The target is a CBS domain-containing protein from Bacillota: MAKVENRTLREIMTKDVATVTLKDNVYEVACKMRDWNVGVIPVVDEKEDVIGVITDRDIVIRGLAEKRQGSAAIEQVMSRDIILGQPGMTVDEAAKIMAQHQIRRLPVVENGKLVGIVAIADMAVREVHQDETNEAIREISQPTQS

The starting antibody Fv, with heavy (HC) and light (LC) chains each numbered sequentially: VH: QVQLQESGPGLVKPSETLSLTCTVSGFLVHQYNIHWVRQAPGKGLEWLGVIKTNGGTNYNTPFTSRLTISVDTSKNQFSLKLSSVTAADTAVYYCARSEYSYGFHWGQGTLVTVSS VL: EIVLTQSPDFQSVTPKEKVTITCRASQSVYNSLHWYQQKPDQSPKLLIKHASTLESGIPSRFSGSGSGTDFTLTINSLEAEDAATYYCQQRFFLPLTFGQGTKLEIK

This is the structural model for those sequences.
């Protein structure tokens, strides 16, 4: 079994990613977060290049706390200086980048297009001791003779 | 348009604190990370640190004990403070905005001379 | 930290010539490498982002290539106004680092 740190982002990324554009407002983003059950959504332009991210925390802190309405433009709440990953990056490299920039989500881009997103939790995959796990499963799976 | 302008005293005495401001316009300050870079006369570019949109900072290792970068969003201003300066801190100081996590859009720079 | 080594440090060049400047990274930075031009008494100006993408407003005689550890900035037909110092920068890992610079002068 390959170590998690040697895997690439392509191997672990979430590929079906909800996105929004600058034509969406805060209400529409919140609806998409609800419908997709996500707390973060990449913002893309008309060429589908990622131009920012917006989080549910952004909506609360920069939206509601600033008395902005749901009709407000997402430019008012989004972050534009985003850090991007590439599919060929290792998990270890991506984890270091995310730690250095204090980000929990990393959009993954290939040839200018969003192809996925990774979360810091996806990188906390633990080694499984296969021998111990397999032995425990075999012992539990044995028919009880009593 | 995007503009960044550094300002400060120009001359600072050794052992004192260098204080600079970077006044910005043409973008929302909460959306972009702001970097500070310096260039000693006749020398190359040296990255000092960054303040991120979440308020967190990262400082280059030689400066971690002396450097503070902060923001005042009500004034569209970023600040740099570098304590305990010596002649080695004489440089042109730049603030810079990242362009979509790729390159920098630089301010005009301000020369700070550390001298008695 | 990622060290960027540029070559050459200095070059005296004739107008209309093709000029090539290289930048080598001590480890892969993928395409997270940018090129800047700095004229005397001016701030750096972004020329090339992501190794090969020309910044808006930059003349097409400038181009960038490479990925990983080896990168090249090319000026196809040098103009007198291109006399400047050129820097590469990586943004893959913190601390951000720059190459030592390449100074171009006109003969």
């Amino acid at each position: 079994m390959a170590k998690v740190e040697n895997r690439t982002l392509r191997e672990i990324m979430t590929k079906d990613v909800a996105t929004v554009t600058l034509k969406d407002n805060v209400y529409e983003v919140a609806c998409k977060m609800r419908d997709w059950n996500v707390g973060v959504i990449p913002v893309v332009d008309e060429k589908e290049d990622v131009i920012g991210v917006i989080t549910d925390r952004d909506i609360v802190i920069r939206g509601l706390a600033e008395k902005r309405q749901g009709s407000a433009a997402i430019e008012q709440v989004m972050s534009r200086d985003i850090i991007l990953g590439q599919p060929g990056m290792t998990v270890d490299e991506a984890a270091k980048i995310m730690a250095q920039h204090q980000i929990r989500r990393l959009p993954v881009v290939e040839n200018g297009k969003l192809v996925g997103i990774v979360a810091i939790a996806d990188m906390a995959v633990r080694e499984v001791h296969q021998d111990e796990t397999n032995e425990a499963i075999r012992e539990i799976s044995q028919p009880t003779q009593s | 348009q995007v503009q960044l302008q550094e300002s400060g005293p120009g001359l600072v005495k050794p052992s004192e604190t260098l204080s600079l401001t970077c006044t910005v316009s043409g973008f929302l300050v909460h959306q972009y990370n702001i970097h500070w870079v310096r260039q000693a006369p006749g020398k190359g570019l040296e990255w000092l640190g960054v303040i991120k949109t979440n308020g967190g900072t990262n400082y280059n290792t030689p400066f971690t004990s002396r450097l503070t970068i902060s923001v005042d969003t009500s004034k569209n201003q970023f600040s740099l403070k570098l304590s305990s300066v010596t002649a080695a801190d004489t440089a042109v100081y730049y603030c810079a905005r990242s362009e979509y996590s790729y390159g920098f859009h630089w301010g005009q720079g301000t020369l700070v001379t550390v001298s008695s | 930290e990622i060290v960027l080594t540029q070559s050459p440090d200095f070059q005296s060049v004739t107008p209309k010539e093709k000029v090539t400047i290289t930048c080598r990274a001590s480890q892969s930075v993928y395409n997270s490498l940018h090129w800047y031009q700095q004229k005397p008494d001016q701030s750096p100006k972004l020329l090339i982002k992501h190794a090969s993408t020309l910044e808006s407003g930059i003349p097409s005689r400038f181009s960038g290539s490479g990925s990983g550890t080896d990168f090249t900035l090319t000026i196809n037909s040098l103009e007198a106004e291109d006399a400047a110092t050129y820097y590469c920068q990586q943004r893959f890992f913190l601390p951000l680092t720059f190459g030592q610079g390449t100074k171009l002068e006109i003969k």

All structures here are models, and every effect on binding is predicted from them rather than measured.

Round 1 combines HC L28F, Y32F and T53V with LC Y30D, and it underperforms the starting design by a wide margin in silico. The variant cannot be placed reliably on the target, so its contacts are unknown. In the starting design, LC Tyr30 lies against target Gln86, Gly88, Met89 and Glu93 and hydrogen-bonds to that glutamate. Aspartate would remove the ring and set one acid beside another, though any of the four mutations could contribute.

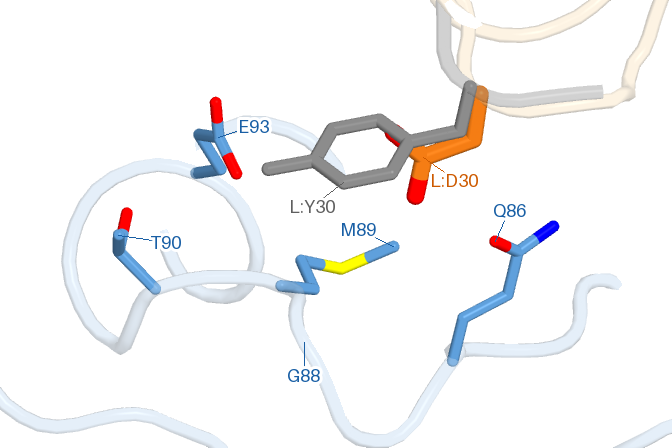
LC Y30D beside target Gln86, Gly88, Met89 and Glu93, with the old side chain gray, the new one orange and target residues blue. The close-ups each come from a single predicted structure, whose polar contacts are dashed; the text follows the consensus of the predictions, so the two can differ.

Round 2 pairs LC Y30F with LC F93M and is expected to reduce affinity sharply. Again no dependable pose emerges. Phenylalanine lacks the hydroxyl that LC Tyr30 offers target Glu93, while methionine replaces a ring resting on target Glu93, Lys96 and Ile97. Either loss may matter.

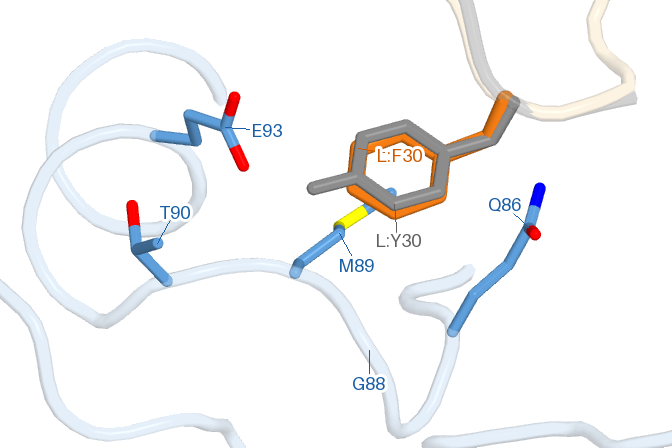
LC Y30F with target Gly88, Met89 and Glu93.

Round 3 makes the single mutation HC N33S, which outperforms the starting design in silico and is carried forward. Serine keeps asparagine's hydrogen bond and packing with target Asp81. Nearby, HC Thr53 gains a hydrogen bond to target Ser79 and HC His30 settles against target Gln76, although HC Gln31 loses its bond to the target Met78 backbone. The shorter side chain may let neighboring loops seat more comfortably while still satisfying the aspartate.

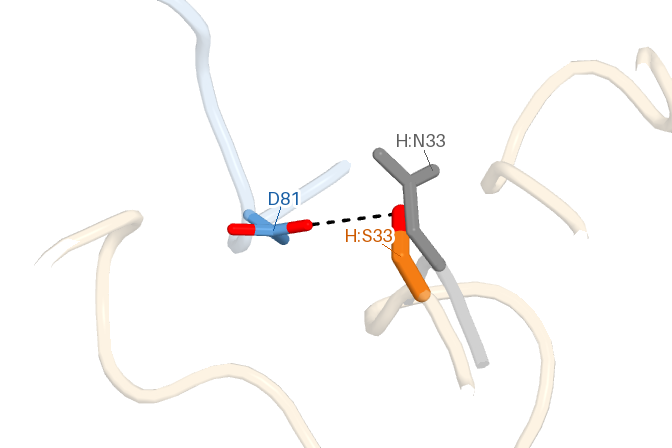
HC N33S next to target Asp81.

In round 4, HC Y100N and S101Q come with LC Y30M and F93R, and predicted affinity falls far below that of the best design so far. There is no trustworthy pose to inspect. The two original HC residues only graze the target at this stage, whereas the LC rings cover target Met89, Glu93, Lys96 and Ile97, making their removal the likelier cause.

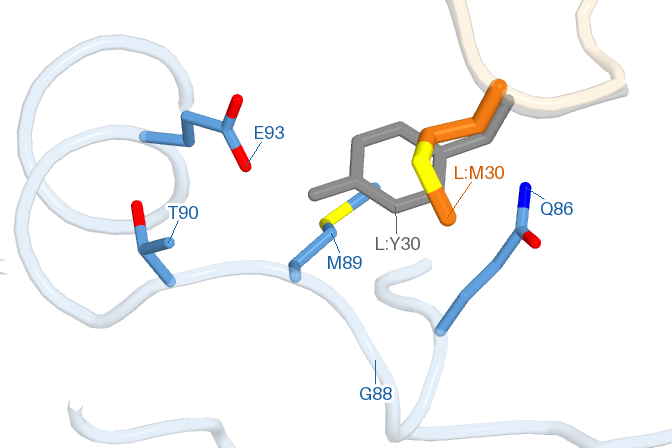
LC Y30M, laid onto the earlier design's pose, near target Gly88, Met89 and Glu93.

Round 5 tries HC S101Q again, now with LC S32L, and the pair is expected to enhance affinity. Both mutations are kept. HC Ser101 only brushes target Ile82, but the longer glutamine packs against target Leu84. LC Leu32 remains at the fringe, near target Gln86 and Met89. Elsewhere, HC Leu28 gains contact with target Glu75, and HC His30 bonds to the target Met78 backbone. Glutamine's reach plausibly helps, though its share cannot be separated from leucine's.

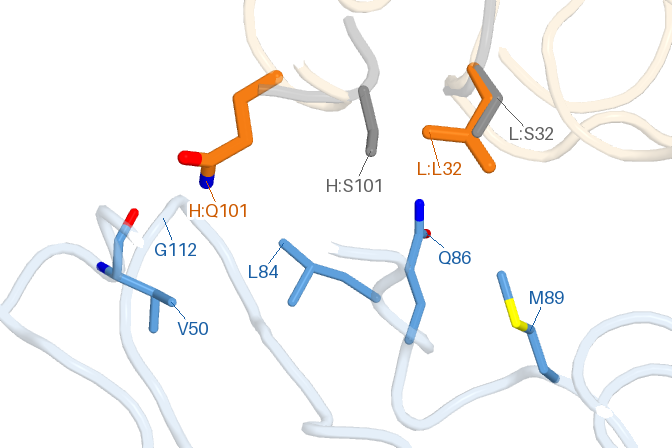
HC S101Q and LC S32L near target Leu84, Gln86 and Met89, with the old binder laid onto the new pose.

Round 6 introduces HC Q31N and Q101L with LC R91Y and F92N, a set that greatly underperforms in silico. LC Asn92 gives up most of phenylalanine's packing on target Met89, Glu93 and Ile97, and a small amide is probably poor cover for this largely nonpolar patch. The shorter HC Asn31 loses packing on target Met78, a side-chain hydrogen bond to target Arg80 and the backbone pairing with target Asp81.

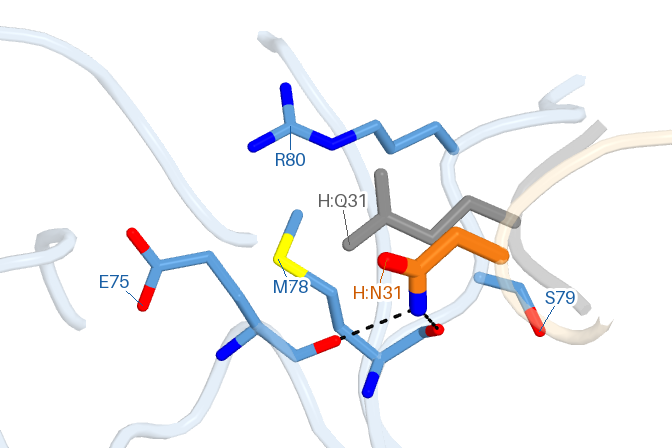
HC Q31N with target Glu75, Met78, Ser79 and Arg80.

For round 7, HC Y32I and S33Q join LC L32I and L94Y, and a large drop in affinity is expected. HC Ile32 loses tyrosine's contact with target Arg80, and HC Gln33 bonds to target Asp81 through its backbone instead of its side chain. LC Tyr94 preserves leucine's contacts with target Gln100 and His101. The visible losses point toward the HC mutations, without clearing the others.

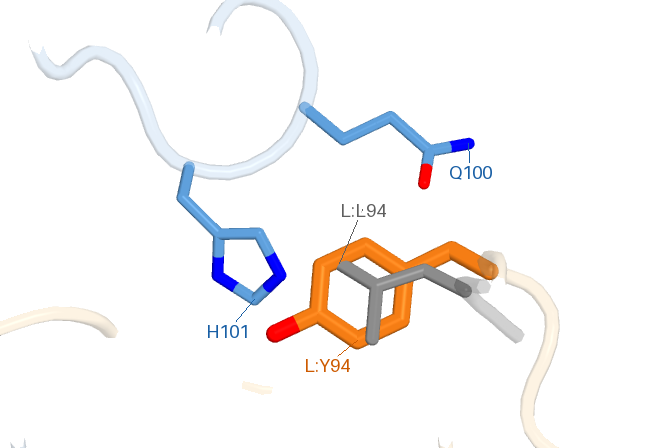
LC L94Y beside target Gln100 and His101.

Round 8 brings HC K52Y, E99D and Y100N together with LC F93M, and it underperforms the best design so far in silico. HC Tyr52 gains a hydrogen bond to target His101, and LC Met93 keeps phenylalanine's packing partners. HC Asn100, however, trades tyrosine's packing on target Ile82 and Leu84 for a hydrogen bond to the Ile82 backbone. Uncovering those hydrophobic side chains, along with lost bonds from HC His30, may outweigh the gains.

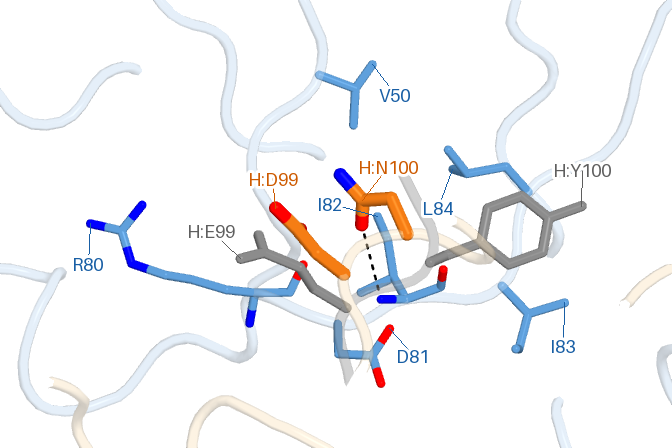
HC Y100N and E99D near target Asp81, Ile82 and Leu84.

With HC Q31E, N54Y and S98H plus LC N31A, round 9 is expected to reduce affinity substantially. HC Glu31 forms a salt bridge with target Arg80, and HC His98 hydrogen-bonds to target Asp81. But glutamate cannot donate glutamine's hydrogen bond to the target Glu75 backbone, and LC Ala31 loses the bond to target Gln86. The new charge pair apparently does not compensate for the other changes.

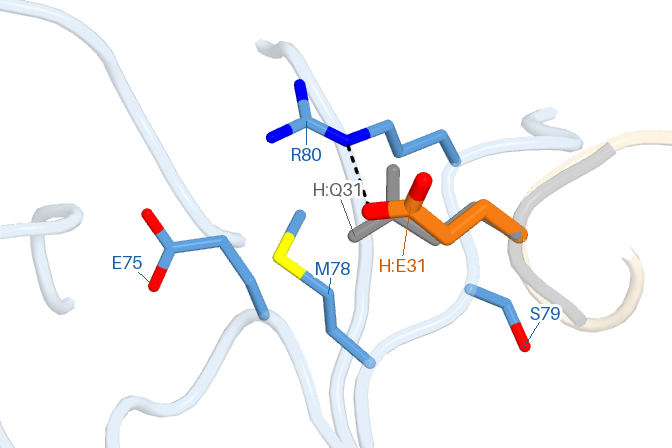
HC Q31E among target Glu75, Met78 and Arg80.

Round 10 makes HC H30Y, K52L and F104Y with LC L96D; the result outperforms in silico, and all four are retained. HC Leu52 packs against target His101 and Gln102, which lysine scarcely reaches, so a compact, uncharged side chain may fit better there. HC Tyr30 stays against target Arg62 and Gln76, gaining a backbone hydrogen bond to Arg62 while losing histidine's bonds to target Glu75 and Met78. HC Tyr104 and LC Asp96 make no lasting target contact, leaving their roles unexplained.

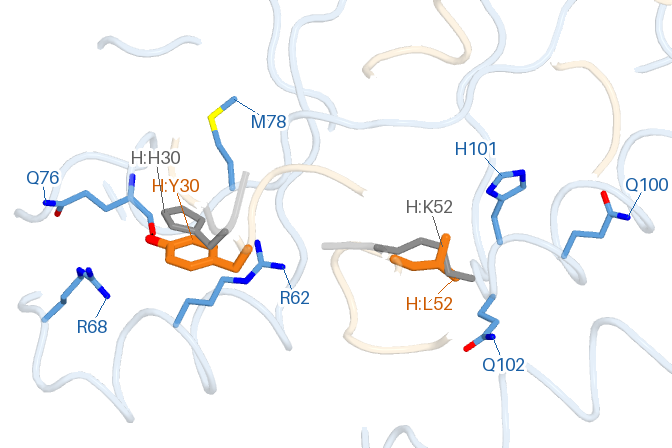
HC H30Y and K52L with target Arg62, Gln76, His101 and Gln102.

Round 11 adds HC I34M, Y100L and Y102R with LC R91Q, which together are expected to enhance affinity and become the best design so far. HC Leu100 gives up tyrosine's hydrogen bonds to the target Val50 and Ile51 backbones but nestles among target Ile51, Ile82 and Leu84, keeping its own backbone bond to target Asp81. A branched aliphatic side chain plausibly suits this cluster. The other three positions have little or no target contact, but could act by shaping the loops.

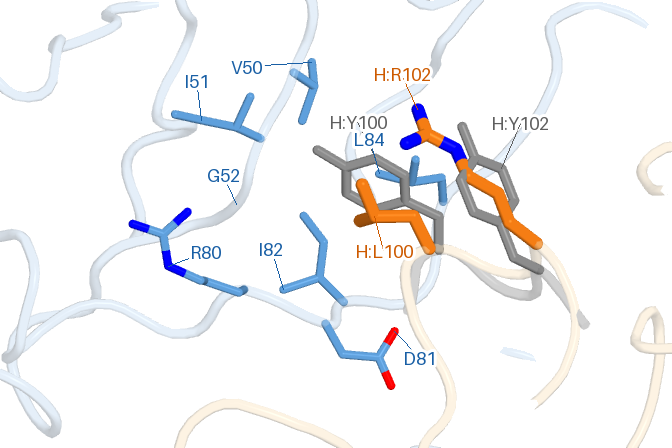
HC Y100L and Y102R near target Val50, Ile51, Ile82 and Leu84.

In round 12, the combination of HC V29I and Q101E with LC N31D and S52T underperforms severely in silico. No reliable pose is found. Beforehand, HC Gln101 rests on target Ile83 and bonds to the target Leu84 backbone, while LC Asn31 bonds to target Gln86. Turning both amides into acids removes hydrogen-bond donors and may bury charges without partners.

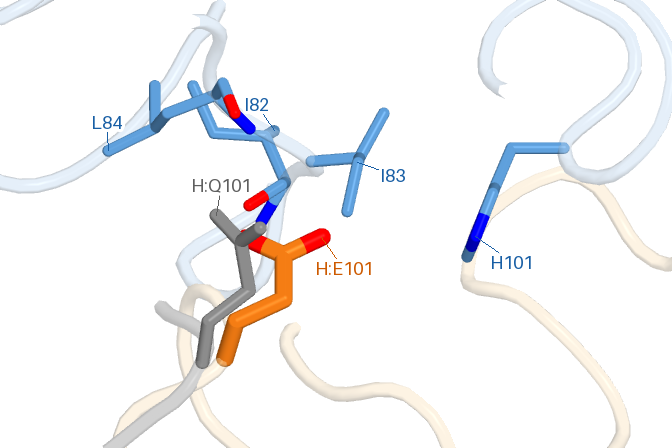
HC Q101E, laid onto the earlier design's pose, beside target Ile82, Ile83 and Leu84.

Round 13 tests HC Q31R, G56A and S98R with LC F92A, and much weaker affinity is predicted. HC Arg98 makes a salt bridge with target Asp81, but HC Arg31 puts positive charge close to target Arg80. LC Ala92 retains only a trace of the ring's contact with target Ile97. Repulsion and lost packing are both reasonable explanations.

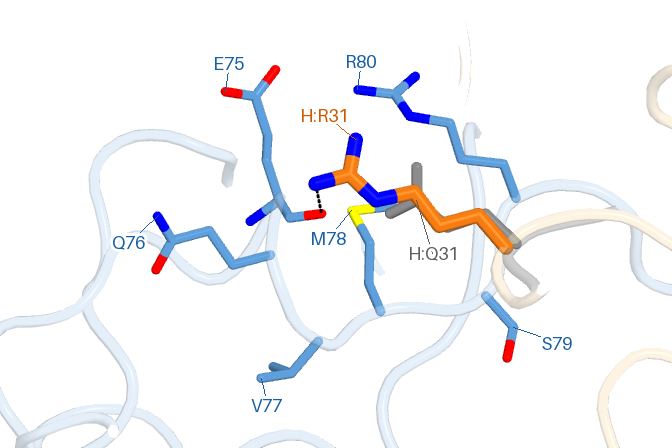
HC Q31R along target Glu75 through Arg80.

Round 14 combines HC Q31N, L100F and R102N with LC L94A and falls far behind in silico. HC Phe100 keeps leucine's hydrophobic partners and adds target Val50. HC Asn31, though, retains only its backbone pairing, losing glutamine's bonds to target Glu75 and Met78. LC Ala94 no longer packs against target Gln100 and His101. Both shortened side chains seem to lack the necessary reach.

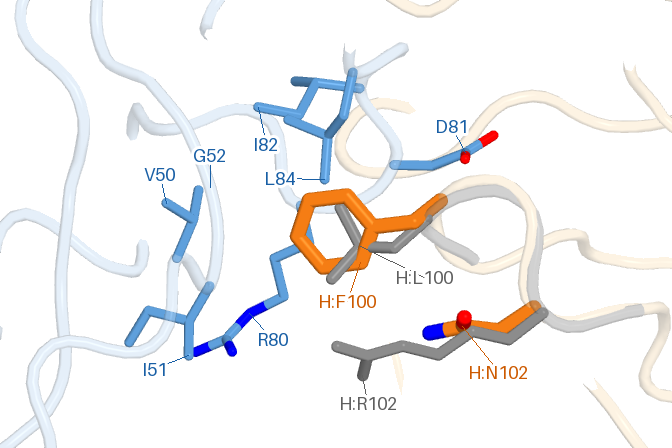
HC L100F and R102N with target Val50, Ile51, Ile82 and Leu84.

HC L28Y and Q101W with LC Y30N and F93L make up round 15, which is expected to reduce affinity greatly. HC Tyr28 gains a hydrogen bond to target Gln76, and HC Trp101 reaches target Met89 and Ile97 while forfeiting the bond to the target Leu84 backbone. LC Asn30 and Leu93 only skim the surface that the two rings cover in the best design so far, probably a major cost.

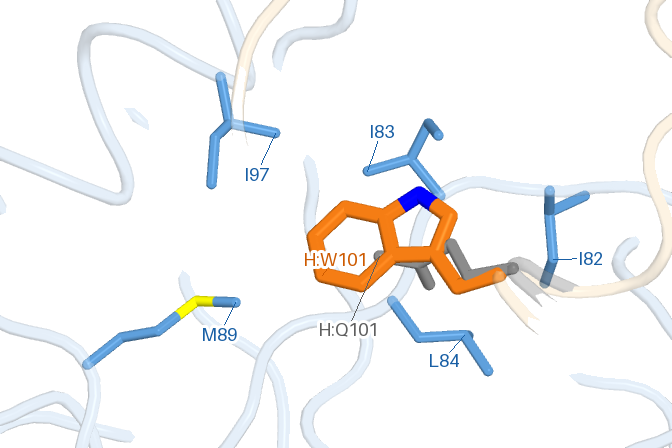
HC Q101W near target Ile83, Leu84, Met89 and Ile97.

Round 16 pairs HC L100W with LC L94S, and it underperforms heavily in silico. Tryptophan lies against target Asp81 and Ile82 but loses target Ile51 and Leu84, suggesting that it fits the cluster poorly despite its size. LC Ser94 keeps its backbone bond to target Gln100 but loses packing on target His101. Hydrogen bonds from HC Asn54 to target His101 and from HC Thr57 to target Gln102 also disappear.

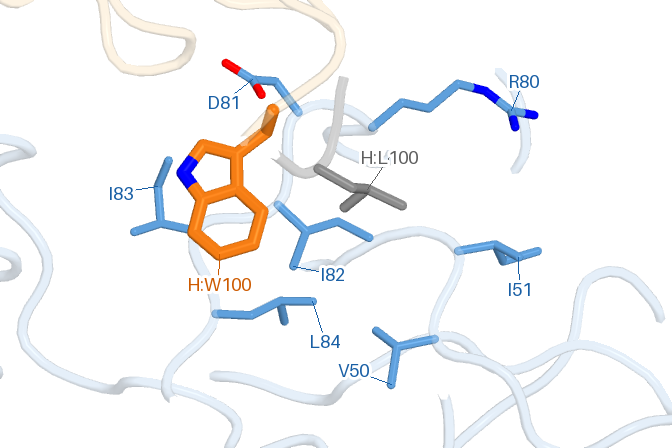
HC L100W beside target Ile51, Asp81, Ile82 and Leu84.

The best design overall comes from round 11, has a confidently modelled interface and far outperforms the start in silico. It carries HC H30Y, N33S, I34M, K52L, Y100L, S101Q, Y102R and F104Y, with LC S32L, R91Q and L96D.

Its sequence is: VH: QVQLQESGPGLVKPSETLSLTCTVSGFLVYQYSMHWVRQAPGKGLEWLGVILTNGGTNYNTPFTSRLTISVDTSKNQFSLKLSSVTAADTAVYYCARSELQRGYHWGQGTLVTVSS VL: EIVLTQSPDFQSVTPKEKVTITCRASQSVYNLLHWYQQKPDQSPKLLIKHASTLESGIPSRFSGSGSGTDFTLTINSLEAEDAATYYCQQQFFLPDTFGQGTKLEIK

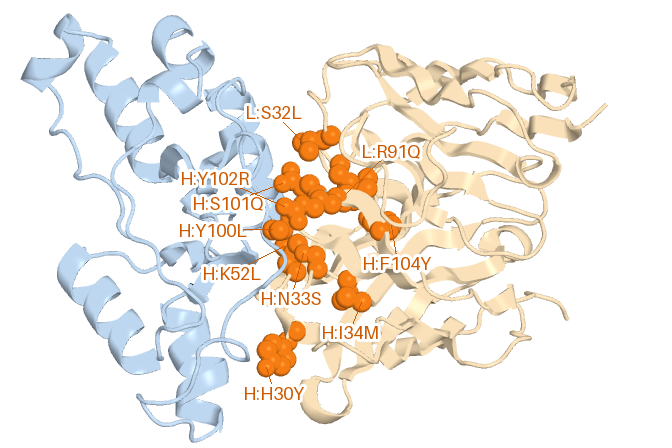
The whole final complex, with the target pale blue, the binder pale orange and side chains that differ from the start as orange spheres.

Along target Glu75 to Asp81, the predictions favor well-placed neutral hydrogen bonding. HC Gln31 reaches the target Glu75 and Met78 backbones while its own backbone pairs with target Arg80 and Asp81, and the ring of HC Tyr32 covers those last two residues. At HC position 33, a small hydroxyl side chain suits target Asp81; N33S is the only mutation tested alone, so the other preferences are inferred from combinations.

The favored designs also cover the target's nonpolar surfaces with side chains of matching shape. HC Leu100 fits target Ile51, Ile82 and Leu84, with HC Gln101 bonding to the adjoining backbone. Aromatic rings at LC positions 30, 92 and 93 cover target Met89, Glu93, Lys96 and Ile97, with the LC Tyr30 hydroxyl serving target Glu93 and LC Asn31 bonding to target Gln86. Leucines at HC position 52 and LC position 94 pack around target His101.

The predictions argue against shortening or charging HC Gln31, shrinking LC Tyr30, Phe92 or Leu94, and turning the interface amides into acids. Added salt bridges and larger rings do not rescue variants that also give up existing contacts, so the modelled results favor preserving this hydrogen-bond network and packing first.